# Reading the interface between a minibinder and an AlpA regulator

A phenylalanine, set among prolines, leucines and a histidine, is the landmark of this site on an AlpA family transcriptional regulator from Burkholderiaceae. Facing it is a helical minibinder of 94 residues.

Target sequence: MTNTAVAKSTKEPAGPILPVLPAMGLSKWAQIAPFIPCCRETWRKLVLAGKAPQAIRLSDNCTVYKNEEIHRYLADPVGYRQDTA

Starting binder: NSYIDYVEKNMDDMPAPILIMVVETLARNPSRRSRRLIRRIIRLVDKRIARAPGYPRSMLRRMRRVAREALERIGMRREAEEFVRAIDEKLRRQ

Structure prediction before any mutation:
């Protein structure tokens, strides 16, 4: 068994499904949506207003969020503000 | 067992909305160990919600619904009622 199969699931790694968001790394909307009680459009408005974690656009069809920022938001959603450089 | 081990190791660092989804997941395959862990998680969530400045009302309602349904599914009705009361109290105060 030396032939390493390419992971066939492009969404998830092999192994148990964990409904937790890791503390570090990047996640797409689909991965964070279970914890967010509003629709994607409302979320986008909060992001643009600096009241939810900044979106990172990796490509035209790939937008992600830093997991550590999502954790900060979920710990205090009303008080969350994006950091300003 | 590995999922329960992971949760026990990391739960103190998880925010309340993530902890509620952990409860839902643990409720899918209930055991004596998972029920004990669920009680610990609910106590932790109660403390965090009580101490937080505020949550959007829709987020509190979602956490209430998800936890209530999960707890009732596995026969933990008293815990479900207690959690619902805690959330309803938070909704009144904020």
């Amino acid at each position: 068994m030396t032939n390493t199969a390419v992971a066939k699931s492009t969404k998830e790694p092999a192994g148990p499904i964990l409904p937790v968001l890791p503390a570090m790394g990047l996640s797409k909307w689909a991965q964070i949506a279970p914890f967010i009680p509003c629709c994607r459009e409302t979320w986008r408005k909060l992001v643009l207003a600096g009241k939810a974690p900044q979106a990172i656009r990796l490509s035209d069809n790939c937008t992600v969020y830093k997991n550590e920022e999502i954790h900060r938001y979920l710990a205090d959603p009303v008080g969350y503000r994006q950091d300003t450089a | 067992n590995s999922y329960i081990d992971y949760v026990e190791k990391n739960m103190d660092d998880m925010p309340a909305p993530i902890l509620i989804m952990v409860v839902e997941t643990l409720a899918r395959n209930p055991s004596r160990r998972s029920r004990r862990l669920i009680r610990r998680i609910i106590r932790l969530v109660d403390k965090r919600i009580a101490r937080a400045p505020g949550y959007p009302r829709s987020m509190l309602r979602r956490m209430r619904r998800v936890a209530r349904e999960a707890l009732e599914r596995i026969g933990m009705r008293r815990e479900a009622e207690e959690f619902v009361r805690a959330i309803d109290e938070k909704l009144r105060r904020q």

All structures here are computed, and every binding outcome is a prediction rather than a measurement.

The landmark is target F35, which meets I18 and M21 on binder helix 2. Binder helix 1 lies against target P19 and V20, while helix 4 and the loop before it cover target P37, D76 and P77. Each trial edits the best design so far, called the parent.

## 1. I18F and P53A

When I18F and P53A enter the starting design, predicted binding improves. On helix 2, the isoleucine touches target F35, H71 and L74; the larger phenylalanine keeps these and reaches V20 and L21 too. In the binder loop, proline's packing against target D76 gives way to a backbone hydrogen bond from A53. Binder A52 now also touches target D76, and binder G54 forms backbone hydrogen bonds with target D76 and V78, although binder R62 loses its bond to target I36.

Fuller hydrophobic packing and a better seated loop may both contribute. Both edits are carried forward.

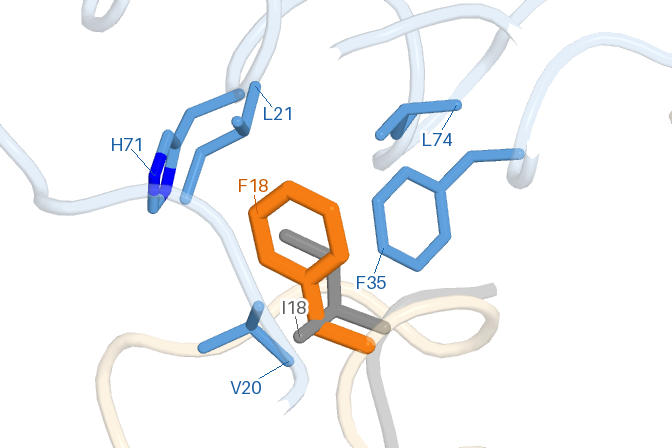
Binder edit I18F, with the old side chain gray, the new one orange, and target V20, L21, F35, H71 and L74 blue. In every panel, a dashed line is a polar contact in that particular model; the text follows the consensus of the predictions, so the two can differ.

## 2. Y55D and S58F

The Y55D, S58F variant shows greatly reduced predicted binding, and cannot be placed reliably on the target. In the parent, loop residue Y55 rests on target P77 and hydrogen-bonds to the backbone of target A75, while binder S58 grazes target P37. Aspartate probably cannot replace a ring lying against proline, and phenylalanine may crowd helix 4. The parent stays.

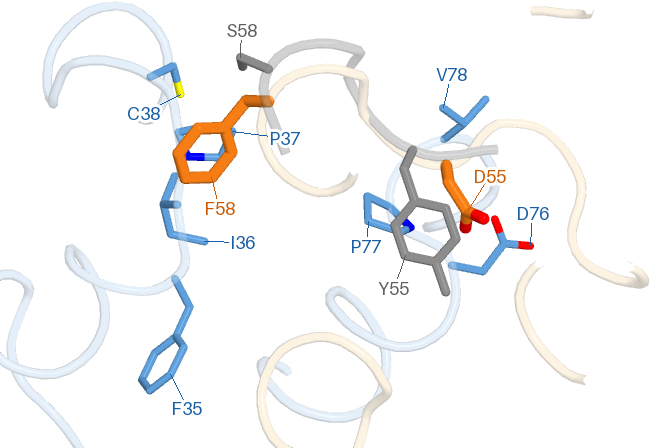
Y55D and S58F laid onto the parent's pose, near target P37, D76 and P77.

## 3. Y3M, R28K, A52Q and Y55A

With Y3M, R28K, A52Q and Y55A, predicted recognition of the target is far poorer, and no dependable complex emerges. Binder R28 has no stable contact to lose, but Y3 and A52 meet target P19 and D76, respectively. Alanine at binder position 55 removes both ring and hydroxyl, a plausible cause that this trial does not isolate. None of the edits is kept.

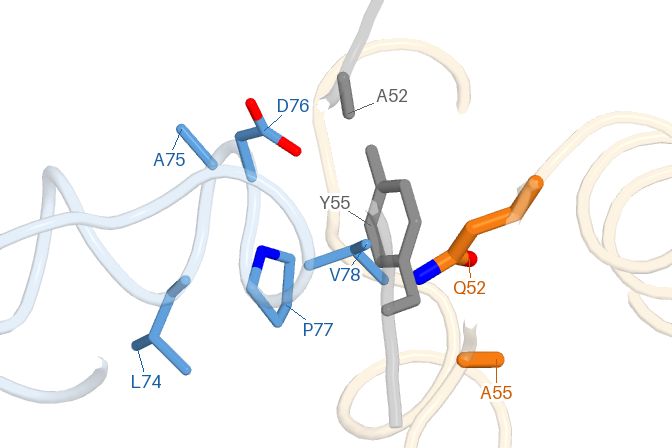
Y55A and A52Q beside target A75, D76 and P77.

## 4. M21F, A52H, Y55L and M59I

Compared with the parent, the M21F, A52H, Y55L, M59I variant is predicted to bind far worse. Its placement is uncertain, so we reason from the parent, where M21 meets target F35 and M59 spans target P37 and P77. A rigid ring or a branched chain may fit less well than flexible methionine, and leucine cannot offer tyrosine's hydroxyl. The parent is retained.

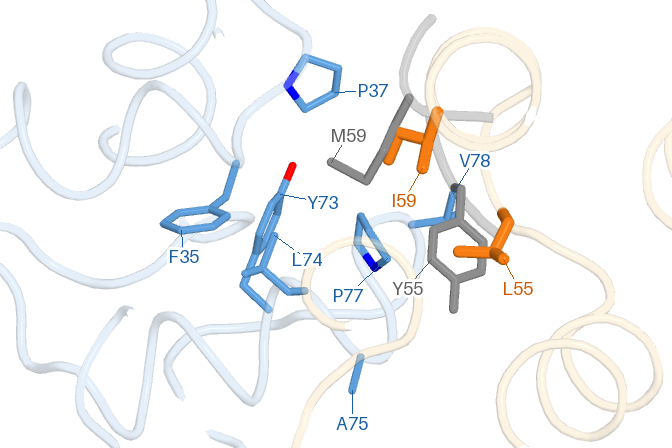
M59I and Y55L near target F35, P37, A75 and P77.

## 5. Y3F, D13N, N29S and S58I

Against the target, the Y3F, D13N, N29S, S58I variant is predicted to outperform the parent. On helix 1, tyrosine touches only target P19, whereas phenylalanine also meets P16 and L18. On helix 4, isoleucine packs against target P37, which serine only brushes. Binder position 13 still grazes target H71, and position 29 remains without a lasting contact.

The gain plausibly comes from matching nonpolar side chains to nonpolar target loops. All four edits pass into the parent.

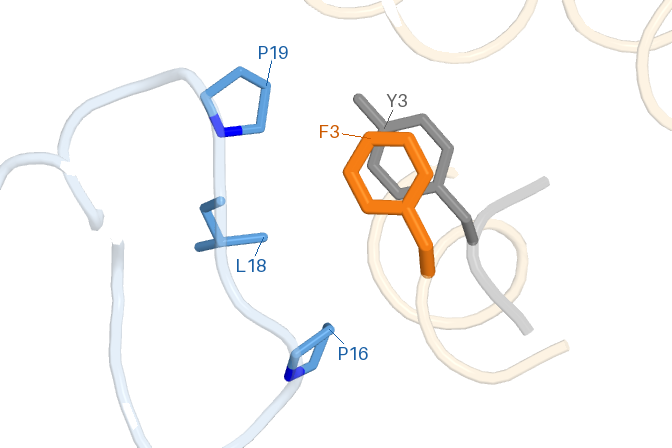
Y3F beside target P16, L18 and P19.

## 6. F3M, P17Y, A53N and R62V

When F3M, P17Y, A53N and R62V are introduced, predicted binding declines sharply, leaving no trustworthy pose. In the parent, P17 sits against target L74, and R62 hydrogen-bonds to the backbone of target P34. Tyrosine may be too bulky for the first site, and valine's side chain cannot make the bond at the second. The edits are dropped.

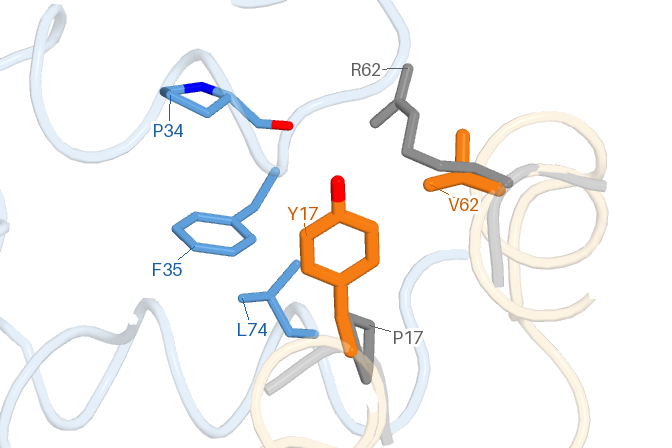
P17Y and R62V laid onto the parent's pose, with target P34, F35 and L74.

## 7. N13E, A52K, G54F and I58S

The N13E, A52K, G54F, I58S variant shows much weaker computed binding and no settled orientation. Binder G54 normally bonds through its backbone to target D76 and V78. Glycine allows backbone angles that phenylalanine disfavors, so the edit may distort this loop. Serine also undoes the hydrophobic replacement facing target P37. The parent stands.

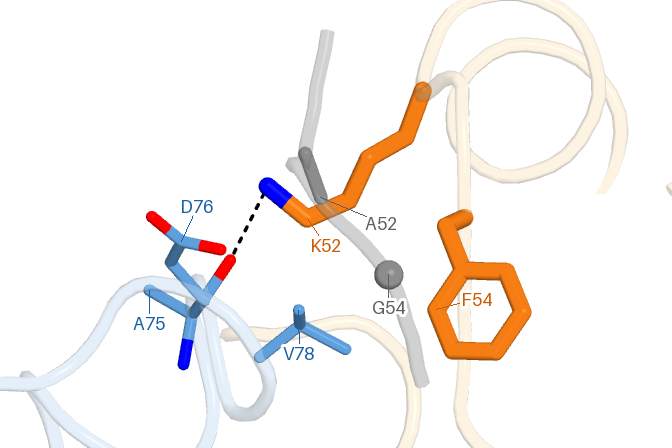
G54F and A52K near target A75, D76 and V78.

## 8. F18L and I58M

In the F18L, I58M variant, modeled recognition is far poorer. Leucine keeps target L21 and F35 but gives up V20, H71 and L74, while methionine still meets target P37. Elsewhere, binder T25 gains target P19 and binder Y6 loses target L18. An underfilled hydrophobic patch is the likeliest explanation, though methionine may share the blame. Neither edit is kept.

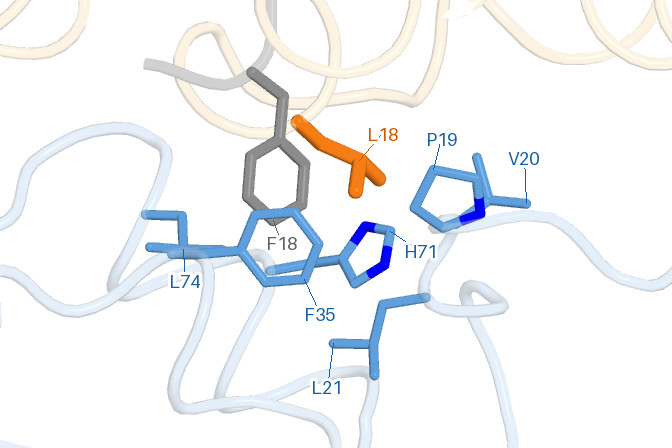
F18L among target V20, L21, F35, H71 and L74.

## 9. E24S, V66I, A86L and D88E

Set against the parent, the E24S, V66I, A86L, D88E variant is predicted to bind better. These positions lie on binder helices 2, 4 and 5, and none holds a consistent target contact before or after. The contacts therefore do not explain the gain, although an effect on the binder's own fold is possible. All four edits are carried forward.

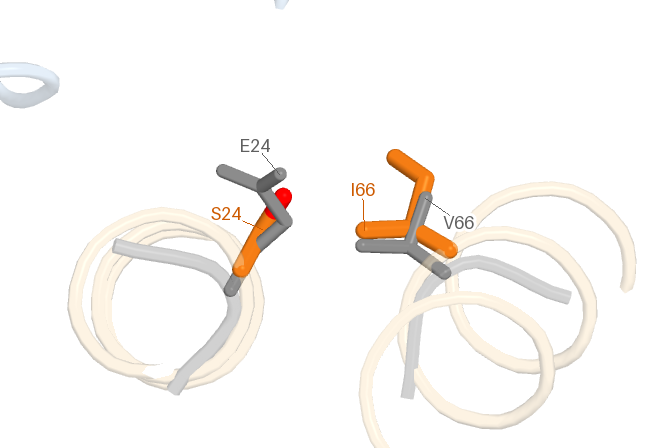
E24S and V66I, with no target residue near enough to draw.

## 10. F18K and M21E

Against the target, the F18K, M21E variant is expected to perform far worse than the parent. Both original helix 2 residues touch target F35, and the variant has no reliable bound arrangement. Burying charges against this largely nonpolar patch probably costs them their water with little in return. The parent is unchanged.

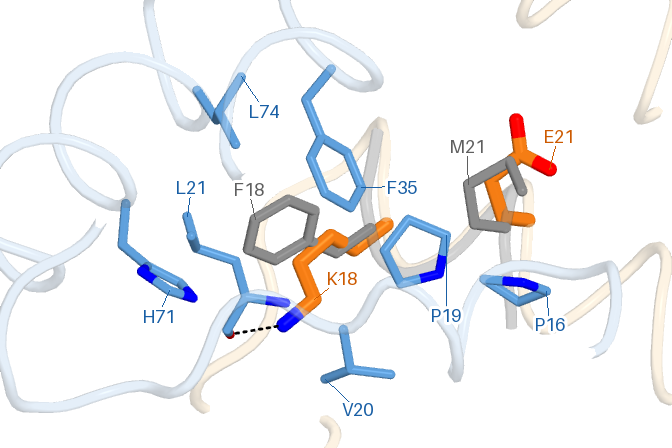
F18K and M21E facing target V20, L21, F35 and L74.

## 11. F3M, F18R, V22W and Y55L

When F3M, F18R, V22W and Y55L enter the parent, predicted binding falls steeply and the pose becomes uncertain. Three interface rings disappear together, and arginine brings charge to the patch around target F35. Binder V22 only skims target V20, but that need not mean there is room for tryptophan. The variant is set aside.

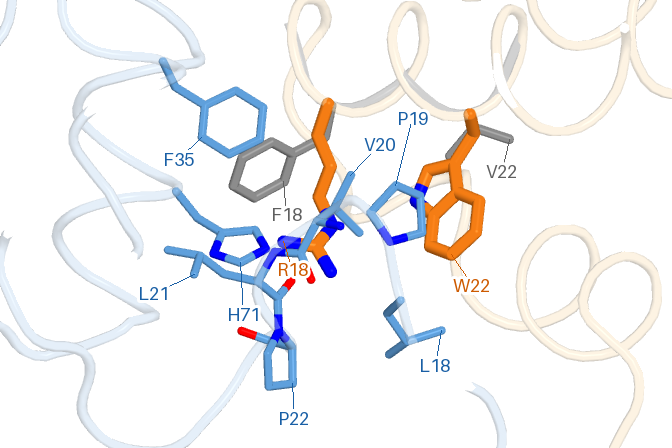
F18R and V22W laid onto the parent's pose, near target V20, L21, F35 and H71.

## 12. F3W, F18V, M21Y and A53Y

The F3W, F18V, M21Y, A53Y variant shows greatly reduced binding in the model. Valine retains only target F35 from the phenylalanine's broad footprint. Tryptophan trades target P19 for P16, binder position 53 loses its bond to target D76, and binder Y6 leaves target L18.

Binder Y21 does add packing against target P19 and a hydrogen bond to the P34 backbone, but these apparently cannot offset the losses. The parent remains.

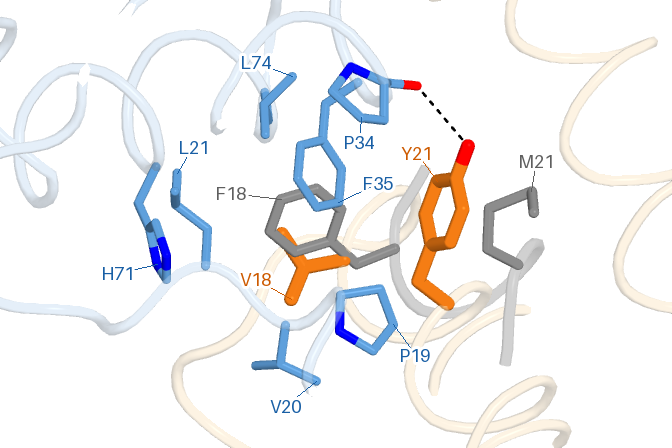
F18V and M21Y with target P19, P34, F35 and L74.

## 13. F3M, M14S, A52Y and M59R

With F3M, M14S, A52Y and M59R, predicted recognition is much poorer, and the binder finds no convincing placement. In the parent, M14 makes only glancing contact with target V20, whereas M59 bridges target P37 and P77. A charge between those prolines is a reasonable suspect, as is losing the ring against target L18 and P19. No edit is retained.

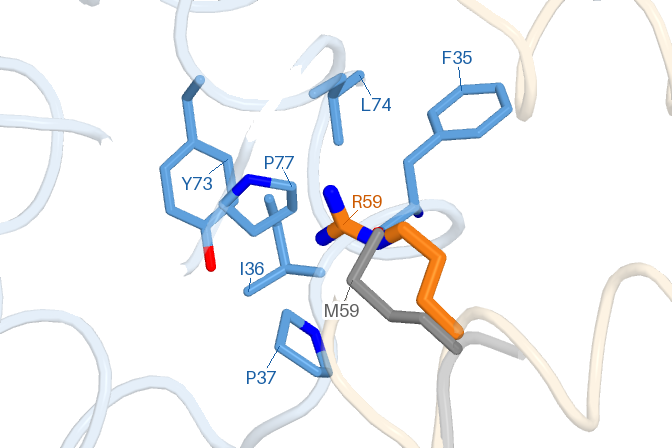
M59R laid onto the parent's pose, near target F35, P37 and P77.

## 14. F3I, Y6R, F18L and A53K

Weighed against the parent, the F3I, Y6R, F18L, A53K variant is predicted to bind worse. On helix 1, isoleucine exchanges target P19 for P16, and arginine loses tyrosine's contact with target L18. Lysine preserves the backbone bond to target D76 and adds V78 and G79.

This time leucine gives up only target V20, which may help explain a milder decline than in trial 8. The same edit can pack differently in different company. The parent is kept.

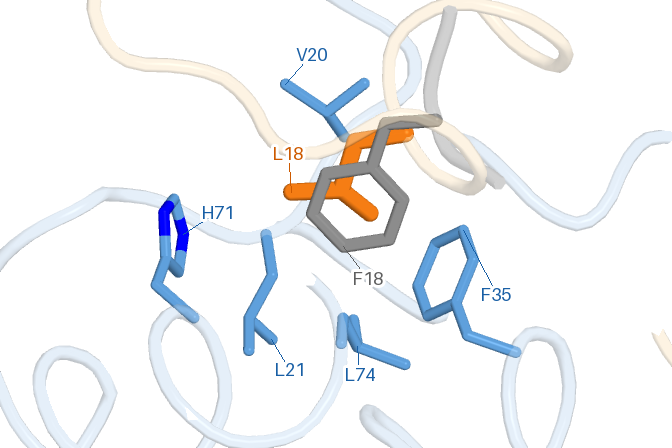
F18L against target V20, L21, F35, H71 and L74.

## 15. P15D, T25V, G54T and P56T

The P15D, T25V, G54T, P56T variant is predicted to perform far worse against the target, with no well-defined complex. In the parent, P15 nestles against target H71, L74 and A75, and P56 against target P37 and P77. Replacing both prolines and the glycine may reshape two contact loops, while aspartate puts charge beside nonpolar side chains. These edits are discarded.

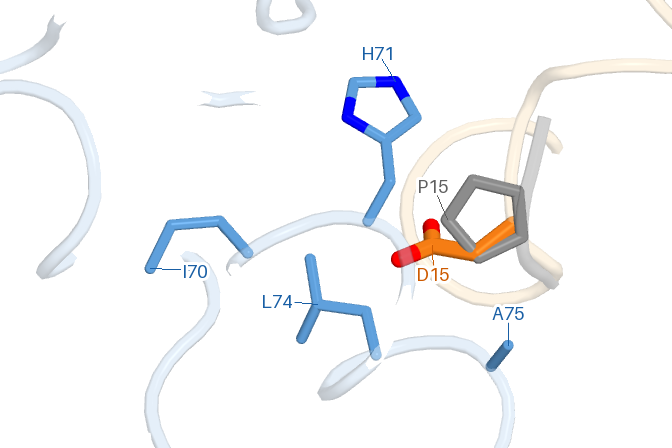
P15D laid onto the parent's pose, beside target H71, L74 and A75.

## 16. P15V, F18I, A53Q and I58L

When P15V, F18I, A53Q and I58L are introduced, computed binding declines greatly. Valine loses target H71, and isoleucine loses both L21 and H71. Leucine still meets target P37, and glutamine keeps the backbone bond to target D76 while adding V78 and G79. Thinner packing around the start of binder helix 2 may outweigh those additions. The parent stays.

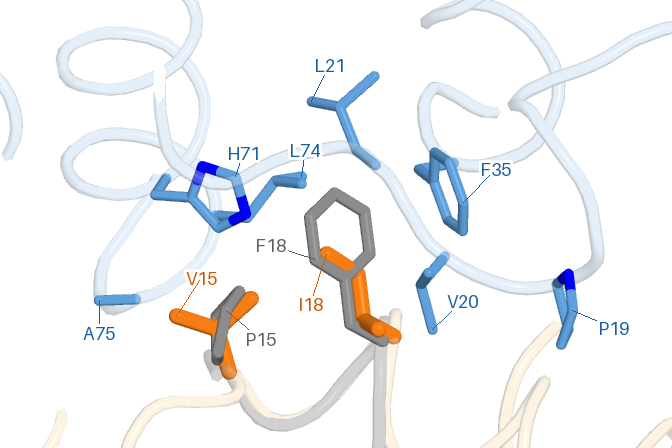
F18I and P15V near target L21, F35, H71, L74 and A75.

## What this target wants from a binder

The best design comes from trial 9 and is predicted to bind far better than the start. It combines Y3F, D13N, I18F, E24S, N29S, P53A, S58I, V66I, A86L and D88E.

Final binder: NSFIDYVEKNMDNMPAPFLIMVVSTLARSPSRRSRRLIRRIIRLVDKRIARAAGYPRIMLRRMRRIAREALERIGMRREAEEFVRLIEEKLRRQ

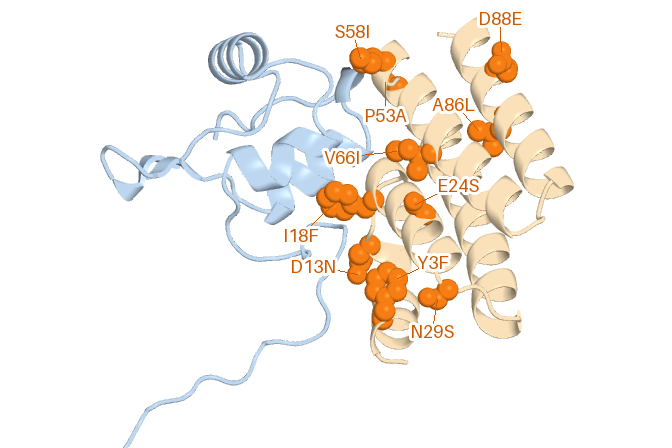
The final complex, with the target pale blue, the binder pale orange, and side chains that differ from the start as orange spheres.

The predictions favor phenylalanine at binder position 18, spanning target V20, L21, F35, H71 and L74, with the binder's nonpolar P15, P17 and M21 around it. To one side, they favor the rings of binder F3 and Y6 against the loop carrying target L18 and P19. To the other, hydrophobic binder I58 and M59 cover target P37, and binder R62 reaches the backbone of target P34.

The favored binder loop has small residues at positions 52 to 54, with backbone hydrogen bonds to target D76 and V78. Binder Y55 and P56 follow and rest on target P77, with the tyrosine also bonding to the backbone of target A75.

The predictions disfavor charge at binder positions 15, 18, 21 and 59, smaller side chains at 18, and replacement of G54 or Y55. Because every trial combines edits, each of these preferences is an inference from the overall pattern.